# Shaping an antibody interface on a DUF3572 protein

At the end of a helix in the target, a valine offers its backbone to the antibody for a main-chain hydrogen bond. The site around it combines hydrophobic helical surface with a cluster of acidic residues. The target is a DUF3572 domain-containing protein from Hyphomicrobiales, and the binder is an antibody Fv.

Target sequence: MRSSKPLSTQQAAREVSLGALSYLAVDPERIGPFLAESGLSPADLRGAIGSSAFHVALLDYMINRQDLLVAYADEAEIEPGHVVAAREILAHADIGEE

Starting Fv: VH: QVQLQESGPGLVKPSETLSLTCTVSGFKVSRNDRHWVRQAPGKGLEWLGVIKKDGSTYYNTPFTSRLTISVDTSKNQFSLKLSSVTAADTAVYYCAREHVAYFDHWGQGTLVTVSS VL: EIVLTQSPDFQSVTPKEKVTITCRASQSSNYIWHWYQQKPDQSPKLLIKHDPYPESGIPSRFSGSGSGTDFTLTINSLEAEDAATYYCQQSGRNTVTFGQGTKLEIK

Structure prediction before any mutation:
């Protein structure tokens, strides 16, 4: 029986961001404004998912829109502050300080 | 501790209505979109439909005239009715909970056989 | 309407080999996909969300990746217990689509 690796704090934060992406992507009215603001085409999303910078930008987009942040957090059954914490974890890991 | 459990008759006669109930525990039935999925013997998964958190329903195209999904929040249950069944409706029926675009929990499934 | 086509439909595999299963979407308008494992007489189990890392409790030999309209599940070193049927899934706002399934059997 093989066990999976324990999730890291960075992995948990990345899962919050991927959930946010999924929340946007199921609905053209949600994902469209994000793509427009970020300058990404729909095709660019798949290549960007591996980047911490992408996930920080995505979570910043969500955080700057309180109604979207609250709606996603409710859907994901997490506190809105959890989304903010995930953004901070991903931002610090990306630039290697602290 | 989240659980879903299908219940209902295992045998239904052709032309009658197949009726199943999914009883949920560990979460309020109204908190998530709730789905029915079936699998004919030896075949793949076939999505039937959803009842959304707001109570609206959406059905896979082949089933729009025959399928009804409903919820009873006081019993923490949601239900499936499929009318005018034929042998082609023989399958294992699953209820499932959606969490942000994926199914994180499934019932164990219940076999429904349509036969005279 | 999105159709998900998996390849292959069936594969007989040897333990410790690398196995790759591909799911192709008929159009690129929906970027959300997931992978499920179903063993005989069991309900499906979530294996991989959109992320290349497997769900909690799933062995690290499973991974996912995507490019264009193609999405891939990889089993890096196959174990005997991985004999199962695998399904990809996509969701839209009010819809869900499954691939037709890929059955892996041990030689």

All structures here are computer predictions, and every outcome is calculated from the modelled interface rather than measured. Numbering runs sequentially along each chain, without an antibody numbering scheme. Substitutions are always in the antibody, whose residues are marked heavy-chain or light-chain; unmarked contact partners belong to the target. Each design is compared with the parent sequence, the best one so far.

## The CDR3 loops and the acidic cluster

The first design combines heavy-chain V100→Y with light-chain Y53→S/R93→K. In the parent, the valine sits against S22, Y23, E75 and A76, while the tyrosine has no stable contact. The arginine forms a salt bridge with D27 and a main-chain hydrogen bond with V26.

The design is predicted to bind more weakly and is set aside. The lysine keeps both bonds, and the serine only grazes R14. Heavy-chain Y100 trades the valine's contacts for G19 and a backbone hydrogen bond with S22, and the antibody shifts. The ring may be too large here, although no substitution is tested alone.

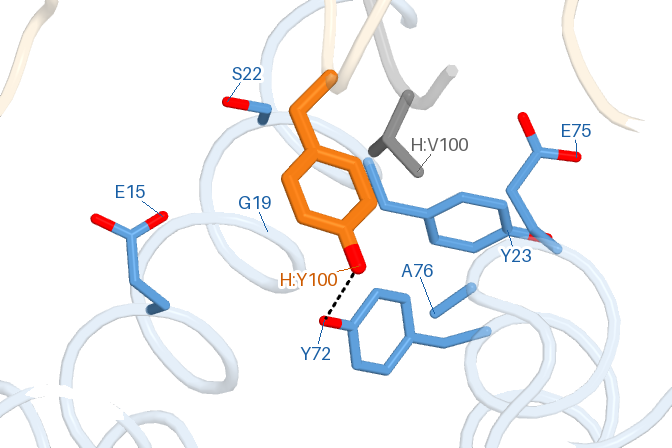
Heavy-chain V100→Y near G19, S22, Y23, E75 and A76, with the old side chain gray, the new one orange and target residues blue. In every panel, a dashed line is a polar contact in that particular model; the discussion ignores those that don't recur across predictions.

Heavy-chain N32→R replaces a CDR-H1 asparagine that scarcely reaches E77. Predicted binding is tighter, and the substitution is carried forward. The arginine lies against E77 and forms a salt bridge with it, so added reach and positive charge probably both help.

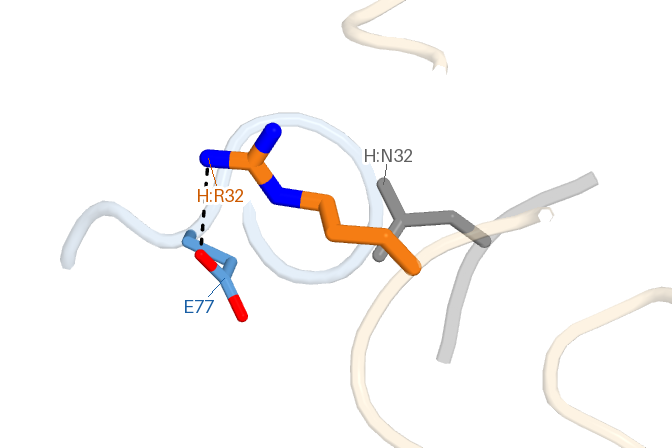
Heavy-chain N32→R beside target E77.

Light-chain R93→N changes the CDR-L3 arginine that bonds to the V26 backbone and pairs with D27, close to the positive R30. This design is predicted to bind more tightly and becomes the parent sequence.

The asparagine keeps the backbone bond and touches P28. Relief of repulsion from R30 may outweigh the lost salt bridge. Changes elsewhere could also contribute, as heavy-chain R32 takes over a salt bridge to D74 from heavy-chain K53.

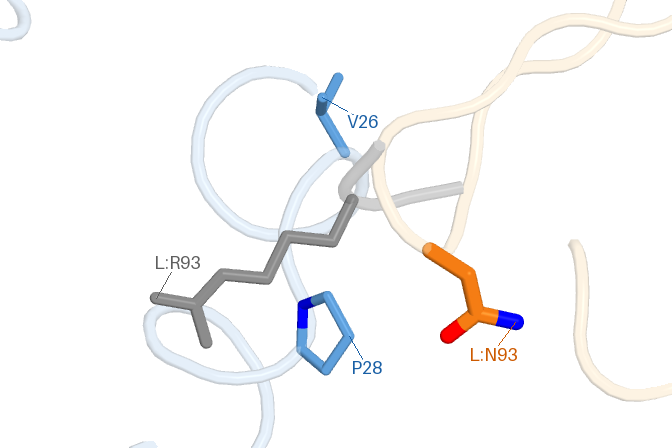
Light-chain R93→N near V26 and P28, with the old binder laid onto the new pose.

## The light chain and the hydrophobic helices

Heavy-chain R97→K comes together with light-chain Y31→W/I32→W. The arginine pairs with E77, and the isoleucine touches L21 and S22. The tyrosine covers L21, A25, L45 and R46, with a backbone hydrogen bond to R46.

The combination is predicted to bind far more weakly, so the parent stays. The lysine preserves the salt bridge, and light-chain W32 reaches L18, L21 and I49, but light-chain W31 merely brushes A25. Two adjacent tryptophans may be hard to accommodate, though the loss cannot be assigned to one substitution.

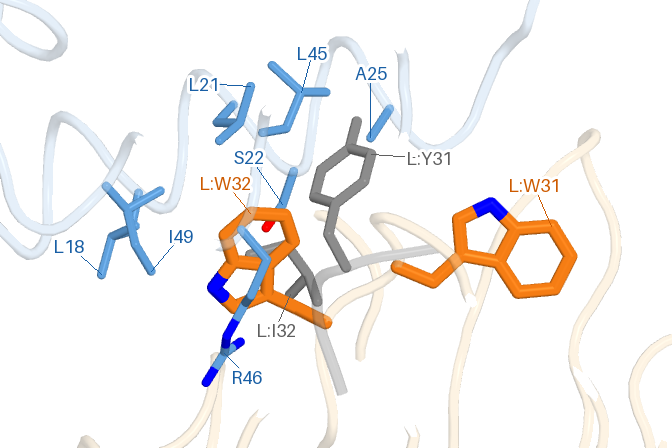
Light-chain Y31→W/I32→W among L18, L21, S22, A25, L45, R46 and I49.

Light-chain I32→L/Y53→I/S91→H alters all three light-chain loops. The original isoleucine contacts L21 and S22, the tyrosine contacts Q11 and L18, and the serine skims A25 and V26. The result is predicted to bind more tightly, and all three substitutions enter the parent sequence.

The leucine now rests on L18 and L21, the new isoleucine on E15 and L18, and the histidine on V26. Light-chain P52 also meets L18, while light-chain Y31 loses its packing against L45 and R46. Closer hydrophobic fit around L18 is a plausible reason, but the credit belongs to the group.

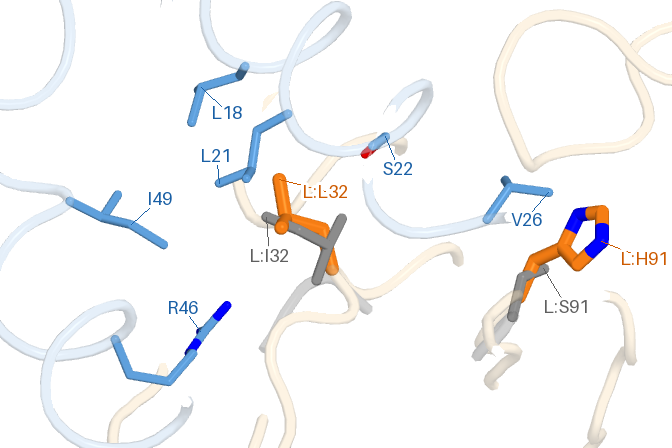
Light-chain I32→L/S91→H with L18, L21, S22 and V26.

## CDR-L1 and CDR-L3 at the helix ends

Light-chain S28→E changes a serine in marginal contact with P42, A43 and R46. Predicted binding is about the same, and the serine stays. The glutamate touches A43 but forms no salt bridge with R46, which may be why its charge adds nothing.

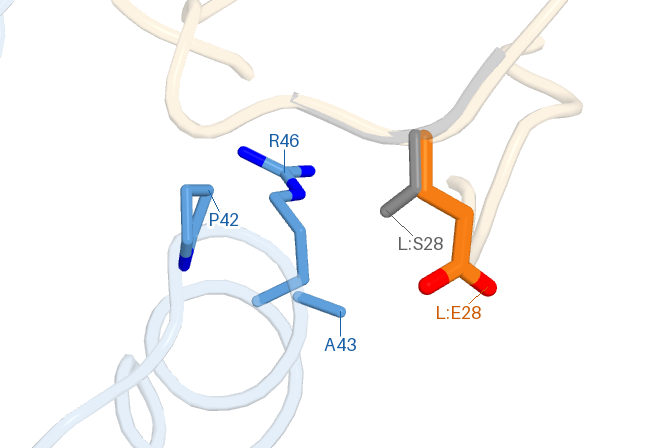
Light-chain S28→E near P42, A43 and R46.

Light-chain N93→I replaces the asparagine whose backbone bonds to V26. This design is predicted to bind far more weakly and is dropped. The isoleucine lies against V26, D27 and P28, but the main-chain bond is gone. Heavy-chain V100 also loses its Y72 contact and its backbone bond to E75.

Arginine, lysine and asparagine all support the V26 bond. Isoleucine branches close to the backbone, and that bulk probably disturbs the geometry the bond requires.

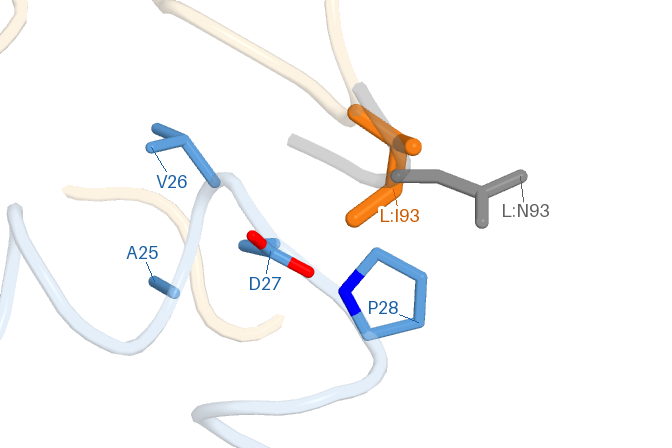
Light-chain N93→I beside A25, V26, D27 and P28.

Light-chain Y31→W now appears alone, in a parent whose tyrosine only grazes A25 and R46. The design is predicted to bind about as tightly and is not adopted. The tryptophan is just as loosely engaged, so it seems tolerated here. That does not clear it in the earlier combination, where the tyrosine had more contacts to lose.

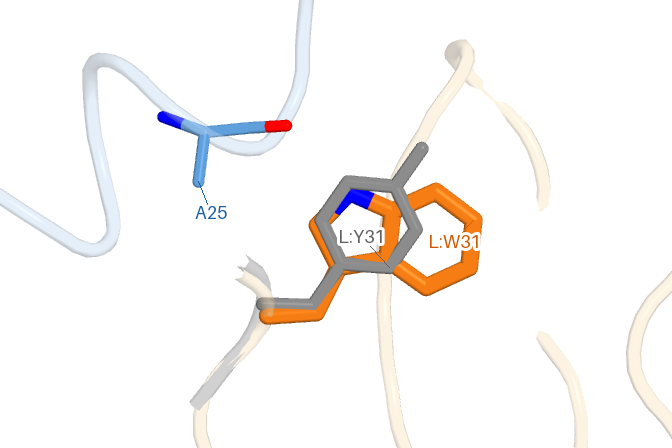
Light-chain Y31→W next to A25.

Light-chain G92→L adds a side chain where glycine hardly meets A25 and V26. Predicted affinity holds level, and the parent is retained. The leucine settles on A25 while light-chain N30 exchanges L45 for R46, so gains and losses may cancel.

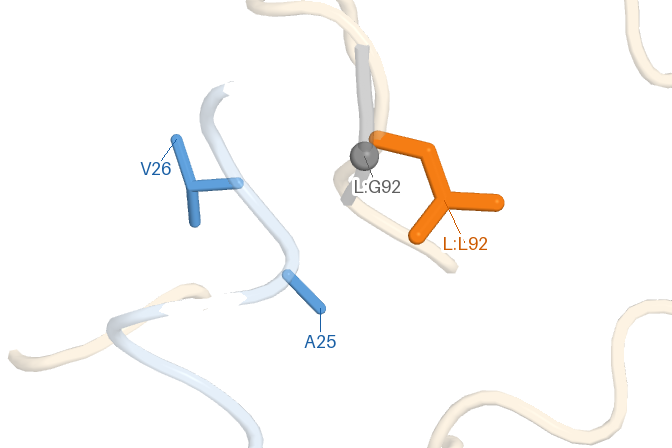
Light-chain G92→L beside A25 and V26.

Light-chain G92→N puts a polar residue in place of the same lightly engaged glycine. Predicted binding is again essentially unchanged, and glycine remains. The asparagine only brushes A25 and V26, suggesting that this position tolerates different side chains without depending on them.

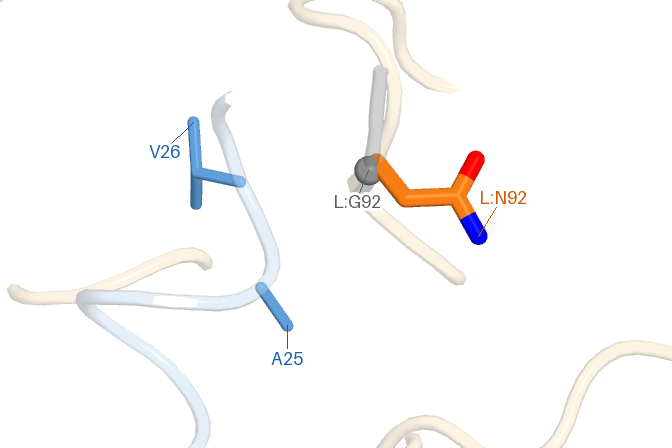
Light-chain G92→N beside A25 and V26.

Light-chain N30→L replaces an asparagine resting on L45. The design is predicted to bind much like the parent and is not kept. The leucine reaches L21 and I49 as well as L45. These look like good hydrophobic matches, and the contacts do not explain the lack of gain.

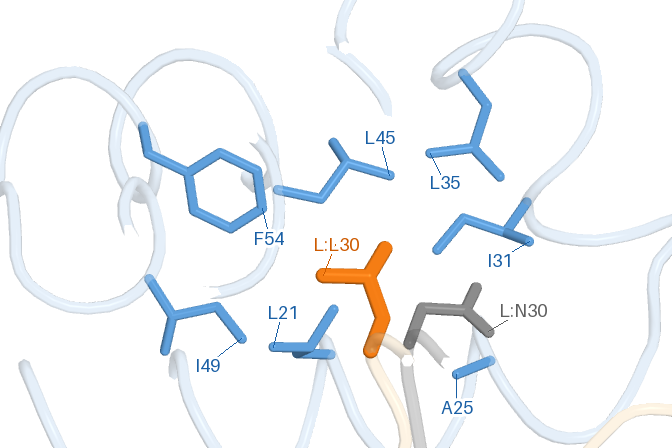
Light-chain N30→L among target residues including L21, L45 and I49.

## Charged contacts and the surroundings of V26

Heavy-chain R97→G is combined with light-chain S28→R/D51→R. In the parent, the arginine forms a salt bridge with E77 and the aspartate forms one with R46. The serine lies at the fringe of P42, A43 and R46.

Binding is predicted to be far weaker, and the design is discarded. Both salt bridges vanish: the glycine makes no stable contact, and light-chain R51 only skims I49. Light-chain R28 gains a backbone hydrogen bond with R46. The lost charge pairs are the likely cause, though their separate costs are unknown.

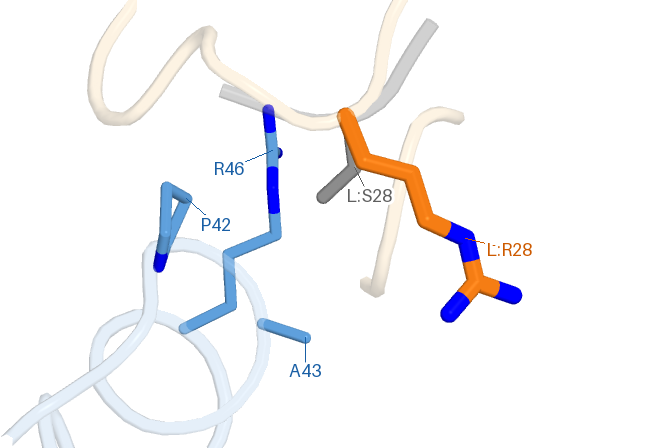
Light-chain S28→R near P42, A43 and R46.

Heavy-chain R32→H accompanies light-chain I53→V/N93→Y. The arginine bonds to the E75 backbone and pairs with E77, the isoleucine touches E15 and L18, and the asparagine holds the V26 backbone. This design is predicted to bind more weakly, so the parent stands.

The histidine offers E77 a hydrogen bond in place of the salt bridge, and the valine loses L18. The tyrosine spreads over V26, D27, P28 and I31 without the main-chain bond. Any of these could matter, but that missing bond echoes light-chain N93→I, as do the same losses at heavy-chain V100.

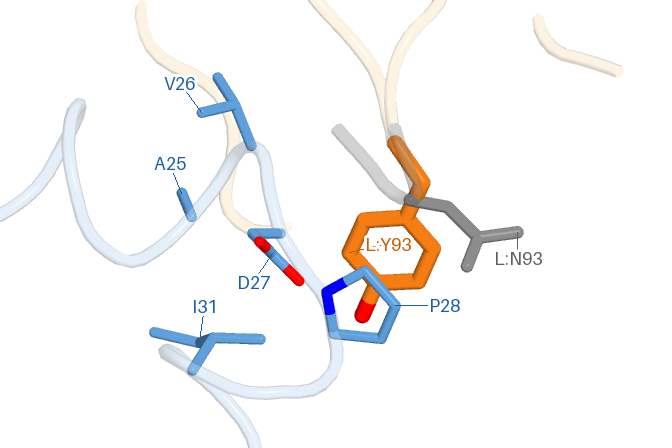
Light-chain N93→Y with A25, V26, D27, P28 and I31.

Heavy-chain K52→V removes a CDR-H2 positive charge lying near R30. Predicted binding hardly changes, and the lysine stays. The valine has no lasting target contact. Any relief of repulsion may be small, or offset as heavy-chain R32 loses its bond to the E75 backbone.

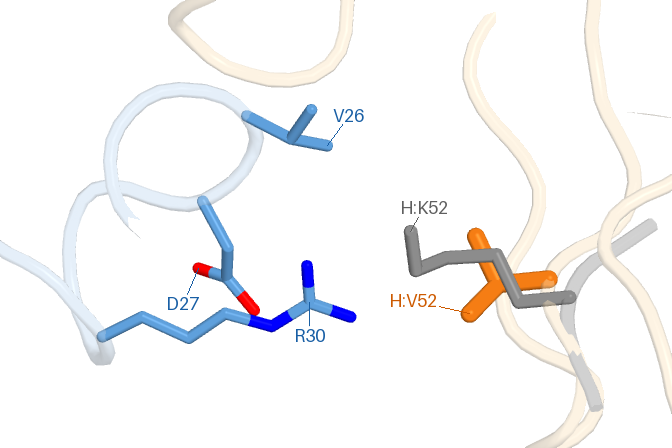
Heavy-chain K52→V near V26, D27 and R30.

Light-chain H91→Y exchanges the ring that rests on V26 for a larger one. The design is predicted to bind about equally well, and the histidine is retained. Tyrosine makes the same contact, so either ring appears adequate.

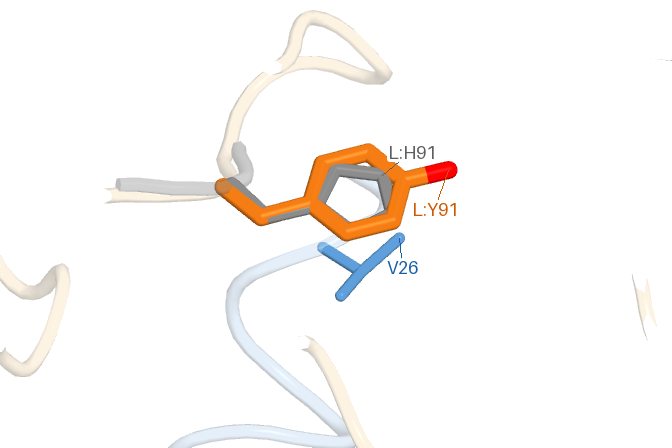
Light-chain H91→Y against V26.

## The whole interface

The best design carries heavy-chain N32→R and light-chain I32→L/Y53→I/S91→H/R93→N. It is predicted to bind far more tightly than the starting Fv, and its interface is modelled with confidence.

Final sequence: VH: QVQLQESGPGLVKPSETLSLTCTVSGFKVSRRDRHWVRQAPGKGLEWLGVIKKDGSTYYNTPFTSRLTISVDTSKNQFSLKLSSVTAADTAVYYCAREHVAYFDHWGQGTLVTVSS VL: EIVLTQSPDFQSVTPKEKVTITCRASQSSNYLWHWYQQKPDQSPKLLIKHDPIPESGIPSRFSGSGSGTDFTLTINSLEAEDAATYYCQQHGNNTVTFGQGTKLEIK

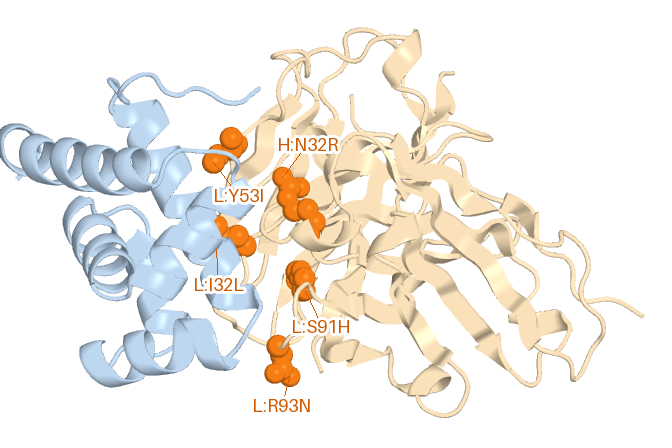
The final complex, with the target pale blue, the binder pale orange and the side chains that differ from the start as orange spheres.

The predictions favor positive side chains facing the acidic cluster: heavy-chain R32 and R97 pair with E77, and heavy-chain R31 with D74. Of these, only heavy-chain R32 is tested alone. Opposite R46, they appear to favor an acid, light-chain D51.

On the helices, the favored design uses moderately sized aliphatic residues, with heavy-chain V100 against Y23, Y72 and A76, and light-chain L32 and I53 around L18. At V26, either histidine or tyrosine serves at light-chain position 91. Light-chain position 93 should preserve the main-chain hydrogen bond, and asparagine fares best among the residues tried.

The predictions argue against bulky hydrophobic residues at light-chain position 93. Less certainly, because the substitutions come in groups, they also disfavor breaking the charge pairs at E77 and R46, or placing large rings at heavy-chain position 100 or at both light-chain positions 31 and 32. Extra contacts from light-chain positions 28, 30 and 92 bring no predicted gain.